Nanobody variants against the molybdopterin synthase sulfur carrier subunit

An exposed phenylalanine marks this site on the molybdopterin synthase sulfur carrier subunit from Amniota, where it shares a strand with a leucine and a glutamate. Every structure and binding outcome described here was computed rather than measured.

Target sequence: MVPRCQVEILYFAKSAEITGVRSETISVPQEIKALQLWNEIETRHPGLADVRNQVIFAVRQEYVELGDQLLLLHSGDEIAIIPPISGG

Starting nanobody: EVQLLESGGGEVQPGGSLRLSCAASGFTVSDDSMSWYRQAPGKQREWVSVIDVGGSTFYAESVKGRFTISRDNAKNTLYLQMSSLRAEDTAVYYCAKLEVTDYRYERYWGQGTLVTVKP

A model of the two together, with the target as the first chain:
Amino acid sequence: MVPRCQVEILYFAKSAEITGVRSETISVPQEIKALQLWNEIETRHPGLADVRNQVIFAVRQEYVELGDQLLLLHSGDEIAIIPPISGG
Amino acid sequence: EVQLLESGGGEVQPGGSLRLSCAASGFTVSDDSMSWYRQAPGKQREWVSVIDVGGSTFYAESVKGRFTISRDNAKNTLYLQMSSLRAEDTAVYYCAKLEVTDYRYERYWGQGTLVTVKP
């Protein structure tokens, strides 16, 4: 059984507008594929489906592709949802 | 200017209790995610607990059931109530504030308060 950890999701720009919060803490398996982590987040905030193909996903400030990449997370880790900033 | 000032640390016997306080200025504690971290000598700083903007609380497994995070918005103060303290809880405890803006974030730290659990 994979233990769970408490990670902090950071919602930037459009993703913050969609979710209504700039950050939140969620409990996730500490060993999880990047796409599965996104799916956990999207389940909590279905409106994020609108930006799924546009966002940059970062774990501990390192960019991560949304796919089968296996992540090892620790409690207190920061997960950033960074949509493209257009029109500036 | 954001400032965080921890207090309430000290020496305590195993099984004892302490309440840590973090007086905040330059922002409102309910507007941001507020956290406690700790760092034991020779170890990396580790996450202990968080209270989200909405008031949800989360704890590291090592402290769950023994520690309680809370805030008093009228006093602009974050608390950590520690009970059933153990020698492994000995550490400097830090209050932290997360600020998230349009495309960046920053975490602000206090100076820390020492908790020593005597064997």

Residues are numbered sequentially along each chain, not by an antibody scheme. In the starting model, the binder's CDR3 loop lay across target F12 and L10 and reached the target's charged E8, R22 and E78. CDR2 met the target around T25, while framework residue W47 rested against target Q6, S75 and G76. Each round altered the working design, meaning the best variant up to that point.

1. Three CDR3 changes came together: R to S at position 104, Y to K at position 105, and E to R at position 106. The thing to know about this combination is that it greatly strengthened the predicted interaction. Binder Y105 had lain against target L10, F12 and E78 and hydrogen-bonded to Q61 and E78. K105 still covered L10 and F12 and formed a salt bridge with E78, a natural arrangement for a hydrocarbon stem with a positive tip. Binder position 104 only grazed target F12 before and after, and position 106 had no steady contact either way. Binder V100 also gained a backbone hydrogen bond to target R22. No single change could be credited, and all three entered the working design.

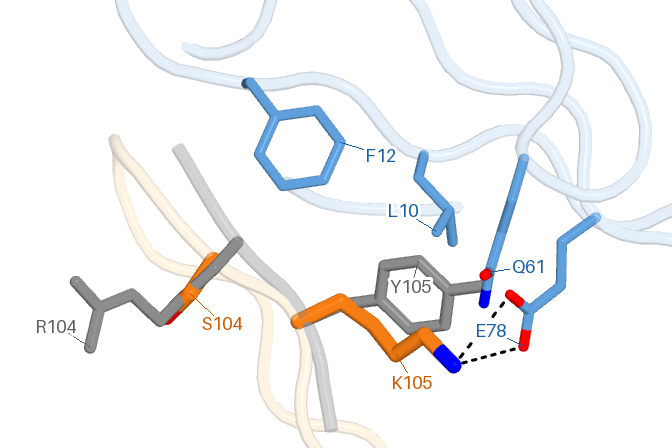
Y to K at position 105 and R to S at position 104, with old side chains gray, new ones orange, and target L10, F12, Q61 and E78 blue. Each close-up shows one of several predicted models, with close polar atoms joined by dashes; some don't hold up in repeat predictions, and the text doesn't count them.

2. The change was S to F at position 33, in CDR1. In silico, this variant's affinity declined sharply relative to the working design. The serine had just brushed target E8 and S23, and with phenylalanine the binder could not be placed reliably. A large ring probably lacked room so close to the target's strands. The binder kept S33.

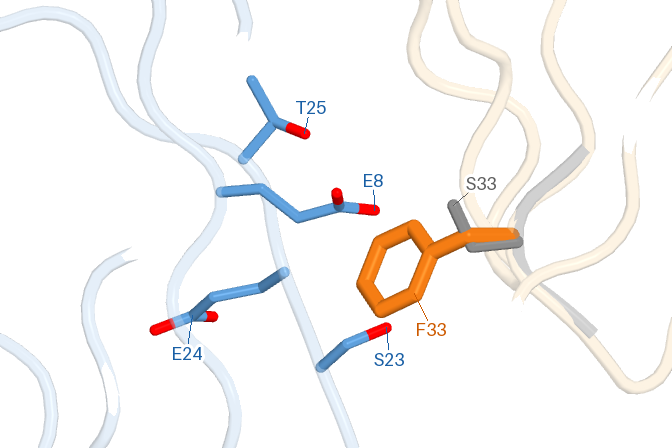
S to F at position 33, laid onto the earlier design's pose, with target E8, S23, E24 and T25.

3. So here's the deal with L to F at position 98, in CDR3: the variant was predicted to bind much worse. Leucine had rested against target E8, whereas phenylalanine gave no dependable model of the complex. Both are hydrophobic, which suggests a problem of size or shape. Binder L98 stayed.

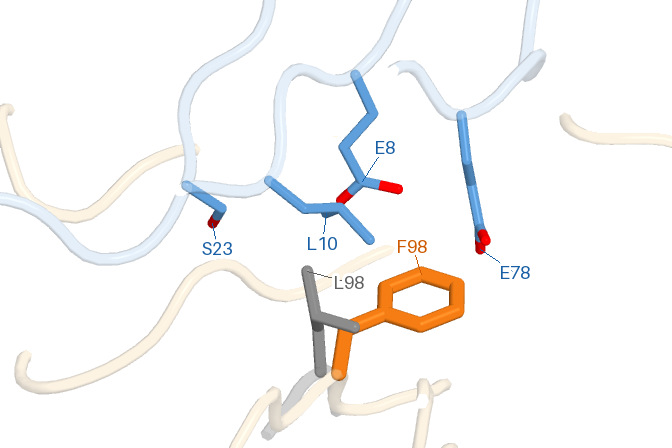
L to F at position 98, overlaid on the earlier design's pose, with target E8, L10, S23 and E78.

4. The thing to know about D to S at position 32, in CDR1, is that it strengthened the modelled interaction. Neither residue touched the target steadily, so direct contacts did not explain the gain. Removing a negative charge may have suited a site rich in glutamates, or helped the loop settle. S32 joined the working design.

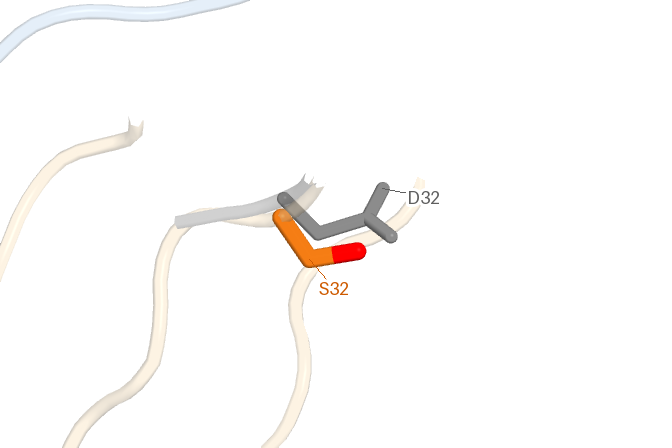
D to S at position 32, with no target residue close enough to be drawn.

5. This round tried D to S at position 52, in CDR2. Computed affinity fell far below that of the working design. The aspartate had sat against target E24 and T25, hydrogen-bonding to the side chain and backbone of T25. Serine held no steady contact, probably because its short hydroxyl group could not reach the partners of the carboxylate. Binder D52 was retained.

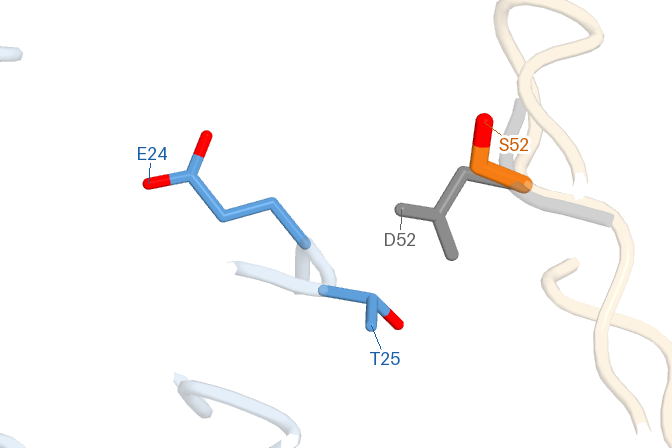
D to S at position 52, beside target E24 and T25.

6. The changes were D to N at position 52, V to I at position 100, and K to Y at position 105. Here's the deal with this variant: it was expected to bind far worse. The original residues had engaged target E24 and T25 from CDR2, and target L10, F12, R22 and E78 from CDR3. No trustworthy arrangement emerged for their replacements, and the loss could not be divided among them. None was kept.

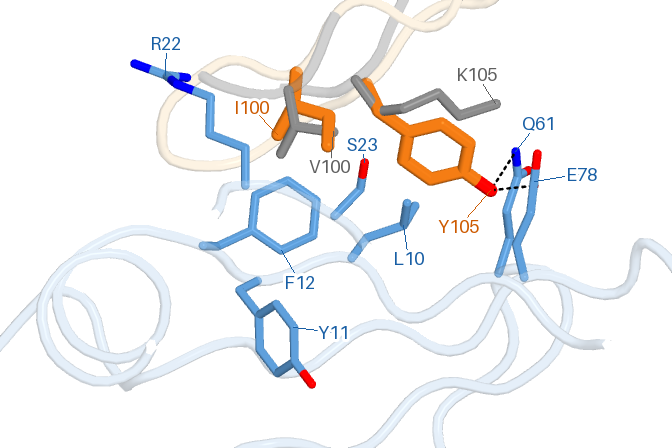
V to I at position 100 and K to Y at position 105, near target L10, F12, R22 and E78.

7. This variant combined D to G at position 52, S to F at position 104, and R to Y at position 107. The thing to know is that it greatly weakened the predicted interaction. It gave up the carboxylate that bonded to target T25 and the arginine that paired with target E8 and E78, while adding bulk near target F12. Its placement was uncertain, and any of these might have contributed. The working design stood.

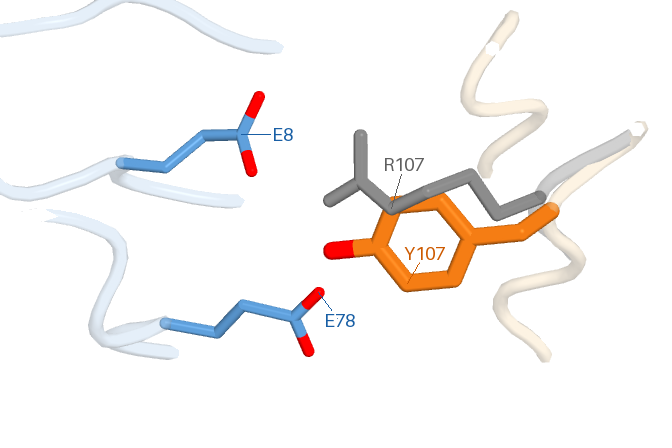
R to Y at position 107, laid onto the earlier design's pose, with target E8 and E78.

8. With F to A at position 58, in CDR2, affinity declined in silico relative to the working design. The ring had covered target Q6 and T25, but alanine reached only Q6. A hydrogen bond that binder S33 made to target E8 in the working design also disappeared. A methyl group apparently offered too little surface to span these neighboring strands, and the binder kept F58.

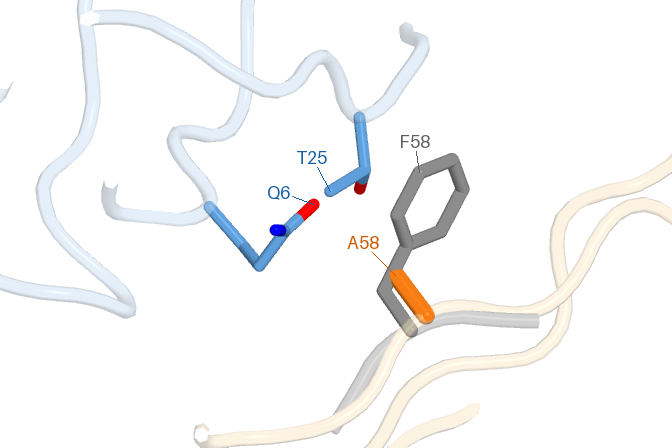
F to A at position 58, with target Q6 and T25.

9. Next came S to R at position 33, F to E at position 58, and K to Y at position 105. So here's the deal: predicted binding was much worse. The replaced residues had supplied a hydrogen bond to target E8, cover for target Q6 and T25, and a salt bridge to target E78. The new complex was too uncertain to read, though crowding at binder position 33 would fit round 2. The variant was dropped.

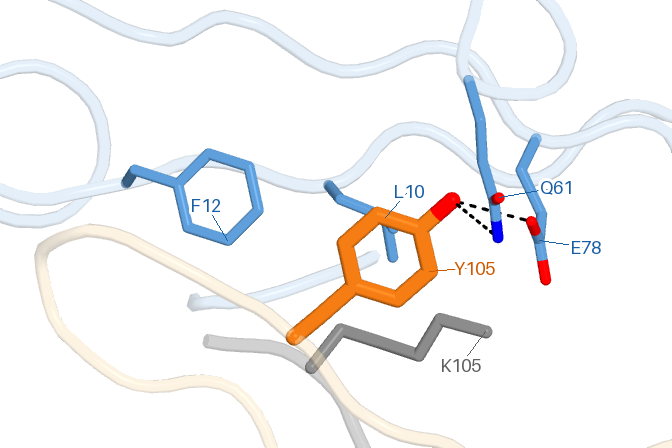
K to Y at position 105, with target L10, F12, Q61 and E78.

10. The thing to know about K to I at position 105 is that it severely weakened the computed interaction. Isoleucine preserved the contact with target L10 and F12 but could not pair with target E78. Elsewhere in CDR3, D102 lost its backbone hydrogen bond to target A13. This isolated change suggests that hydrophobic contact alone was insufficient and that lysine's charged tip mattered. Binder K105 remained.

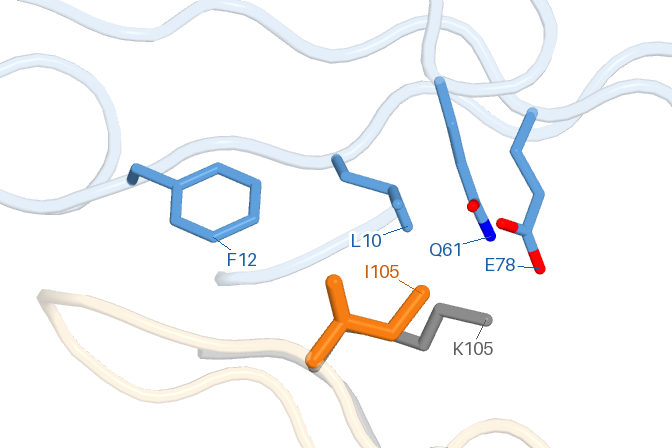
K to I at position 105, among target L10, F12, Q61 and E78.

11. The changes were Y to K at position 59, L to F at position 98, and T to V at position 101. In silico, affinity dropped steeply from that of the working design. Binder Y59 had only skimmed target Q6, and binder T101 had lightly touched target F12, A13 and R22. The variant had no convincing placement. Replacing the leucine against target E8 could have sufficed, as in round 3, so little was learned about the other changes. All were discarded.

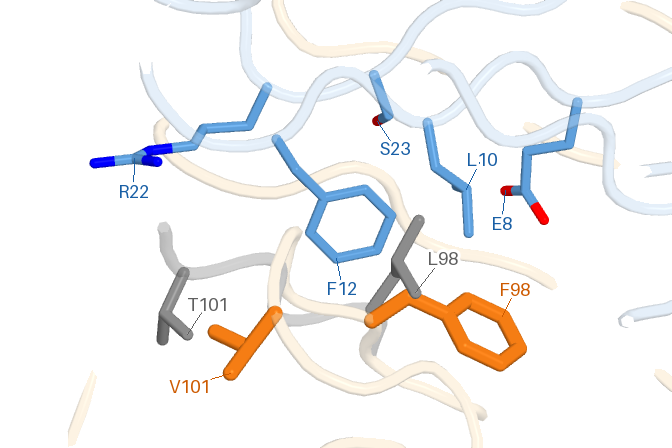
L to F at position 98 and T to V at position 101, overlaid on the earlier design's pose, with target E8, L10, F12, R22 and S23.

12. This round joined F to Y at position 58, L to F at position 98, and D to M at position 102. Here's the deal with the trio: it was predicted to bind far worse. Binder D102 had formed a salt bridge with target R22, which neutral methionine cannot do. With no reliable geometry, and with the change from round 3 present again, the effects at positions 58 and 102 stayed unresolved. Nothing was carried forward.

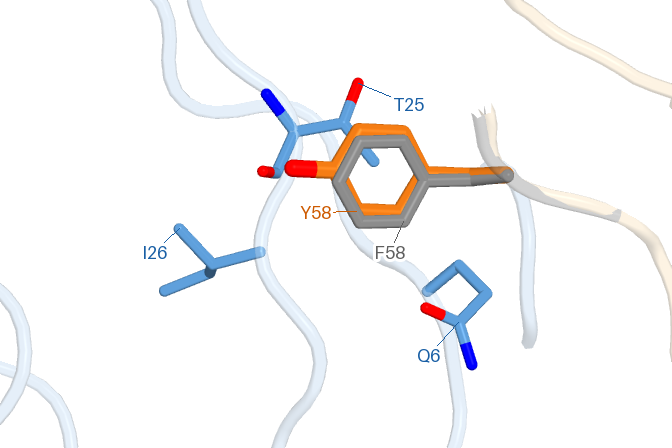
F to Y at position 58, laid onto the earlier design's pose, with target Q6, T25 and I26.

13. CDR3 received V to I at position 100, S to I at position 104, and K to Q at position 105. The thing to know about this set is that it weakened the modelled interaction greatly. Binder I100 added contact with target L10 but lacked the backbone hydrogen bond to target R22, and binder I104 still hardly met target F12. Binder Q105 stayed on target L10 and F12, with a hydrogen bond to E78 replacing the salt bridge. A cost for losing the charge would agree with round 10, although it was not isolated here. The set was not adopted.

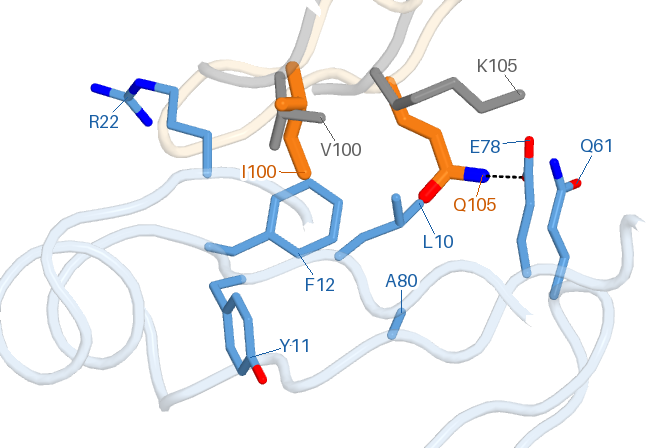
V to I at position 100 and K to Q at position 105, near target L10, F12, R22 and E78.

14. The changes were D to H at position 52, D to Y at position 102, and S to G at position 104. Computed affinity ended up far beneath the working design's. The aspartates had bonded to target T25 and R22, respectively, and both gave way to bulky rings, while glycine may have loosened CDR3. No dependable structure was available to separate these possibilities, and the working design was unchanged.

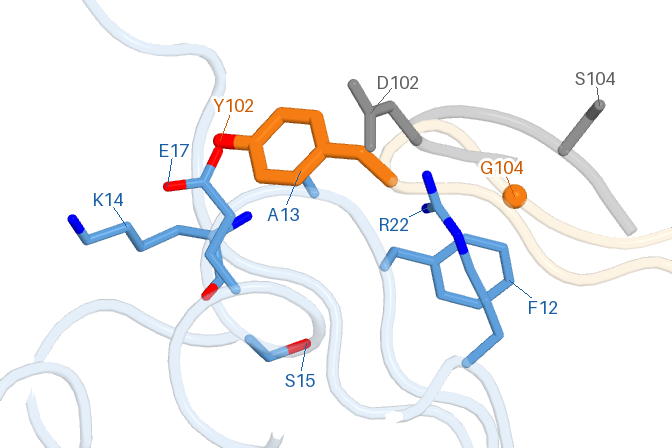
D to Y at position 102 and S to G at position 104, overlaid on the earlier design's pose, near target F12, A13, K14 and R22.

15. This variant carried F to H at position 58, D to Y at position 102, and R to S at position 107. So here's the deal: it was expected to bind much worse. It put a more polar ring where phenylalanine had covered target Q6 and T25, and it removed the charged partners of target R22, E8 and E78. Lost charge pairing was a plausible cause, but the binder's position could not be established. It was set aside.

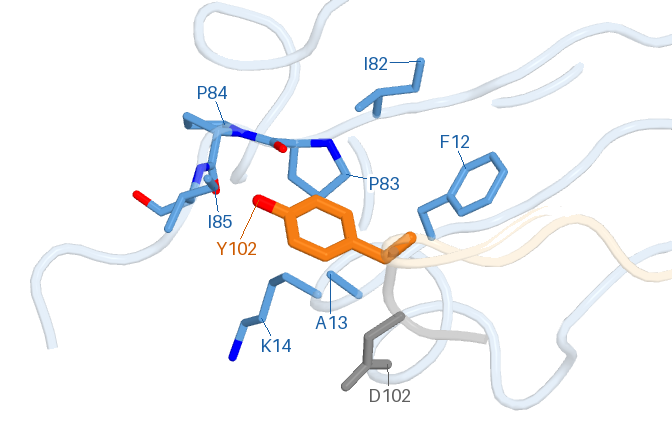
D to Y at position 102, laid onto the earlier design's pose, near target F12, A13, K14 and I85.

16. The thing to know about R to N at position 107, in CDR3, is that it sharply weakened the predicted interaction. Arginine had formed salt bridges with target E8 and E78, and with asparagine no credible complex emerged. The shorter, neutral side chain presumably lacked the reach and charge to serve these glutamates. Binder R107 stayed.

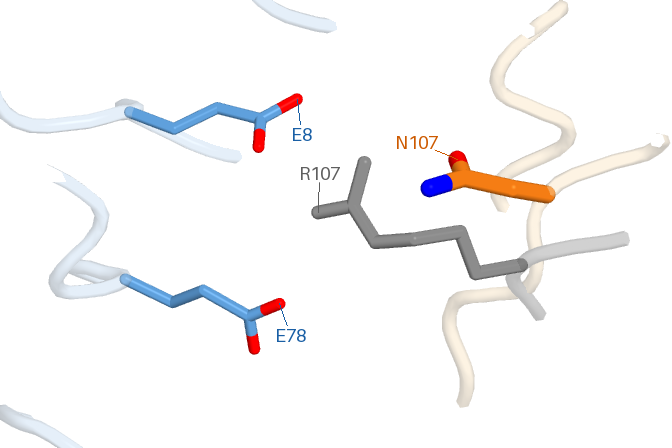
R to N at position 107, with target E8 and E78.

17. The change was F to R at position 58. In silico, affinity declined a long way relative to the working design. Arginine still touched target Q6 and T25, reached I26 and hydrogen-bonded to the T25 backbone. However, it came close to the like charge of target R44, the binder shifted, and hydrogen bonds from binder S33 to target E8 and from binder D52 to target T25 were lost. Repulsion and displacement seem to have outweighed the added contacts, and F58 was retained.

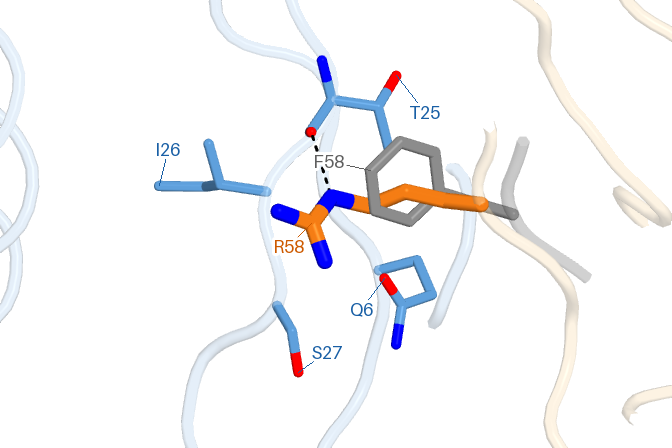
F to R at position 58, beside target Q6, T25, I26 and S27.

18. This round combined S to T at position 33, F to Y at position 58, and K to Y at position 105. Here's the deal with this variant: modelled binding was far worse. Binder T33 hydrogen-bonded to target S23 instead of E8, and binder Y58 kept its ring contacts while adding a bond to the target's T25 backbone. Binder Y105 exchanged the salt bridge for hydrogen bonds to target Q61 and E78, and binder V100 lost its backbone bond to target R22. The missing lysine charge again offered a possible explanation, though the changes were not separated. None was kept.

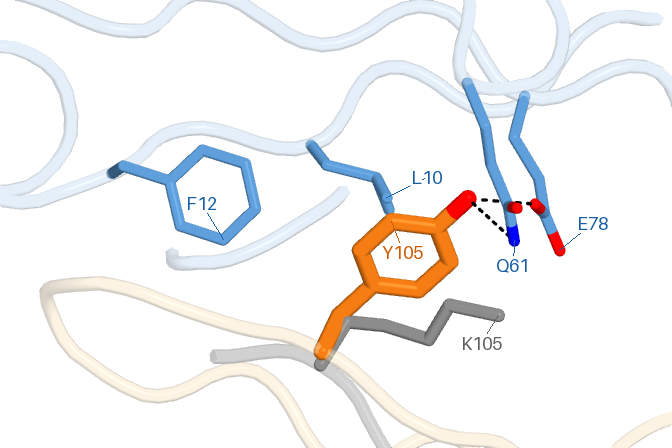
K to Y at position 105, facing target L10, F12, Q61 and E78.

The best design overall was the variant from round 4, carrying S32, S104, K105 and R106. It was predicted to bind far better than the start, and its interface was modelled with confidence.

Final nanobody: EVQLLESGGGEVQPGGSLRLSCAASGFTVSDSSMSWYRQAPGKQREWVSVIDVGGSTFYAESVKGRFTISRDNAKNTLYLQMSSLRAEDTAVYYCAKLEVTDYSKRRYWGQGTLVTVKP

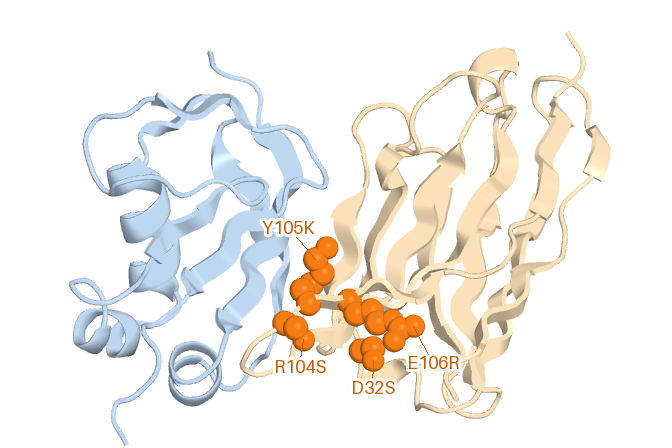
The whole final complex, with the target pale blue, the binder pale orange, and side chains that differ from the start as orange spheres.

The predictions favor a binder that answers target E8 and E78 with long, positive side chains: arginine at position 107, and lysine at position 105, whose stem also covers target L10 and F12. In CDR2, they favor aspartate at position 52 to hydrogen-bond with target T25, and phenylalanine at position 58 to span target Q6 and T25. Near target E8, they favor a small serine at binder position 33 and leucine at 98. Away from direct contact, serine is preferred to aspartate at binder position 32. Binder W47, V50 and V100 supply further packing, and binder D102 pairs with target R22, although none of these was varied alone.

The predictions disfavor large rings at binder positions 33 and 98, neutral replacements at 105 and 107, loss of the carboxylate at 52, and a tiny or positive side chain at 58. Variants that added contacts while disturbing the existing salt bridges or hydrogen bonds were generally predicted to bind worse.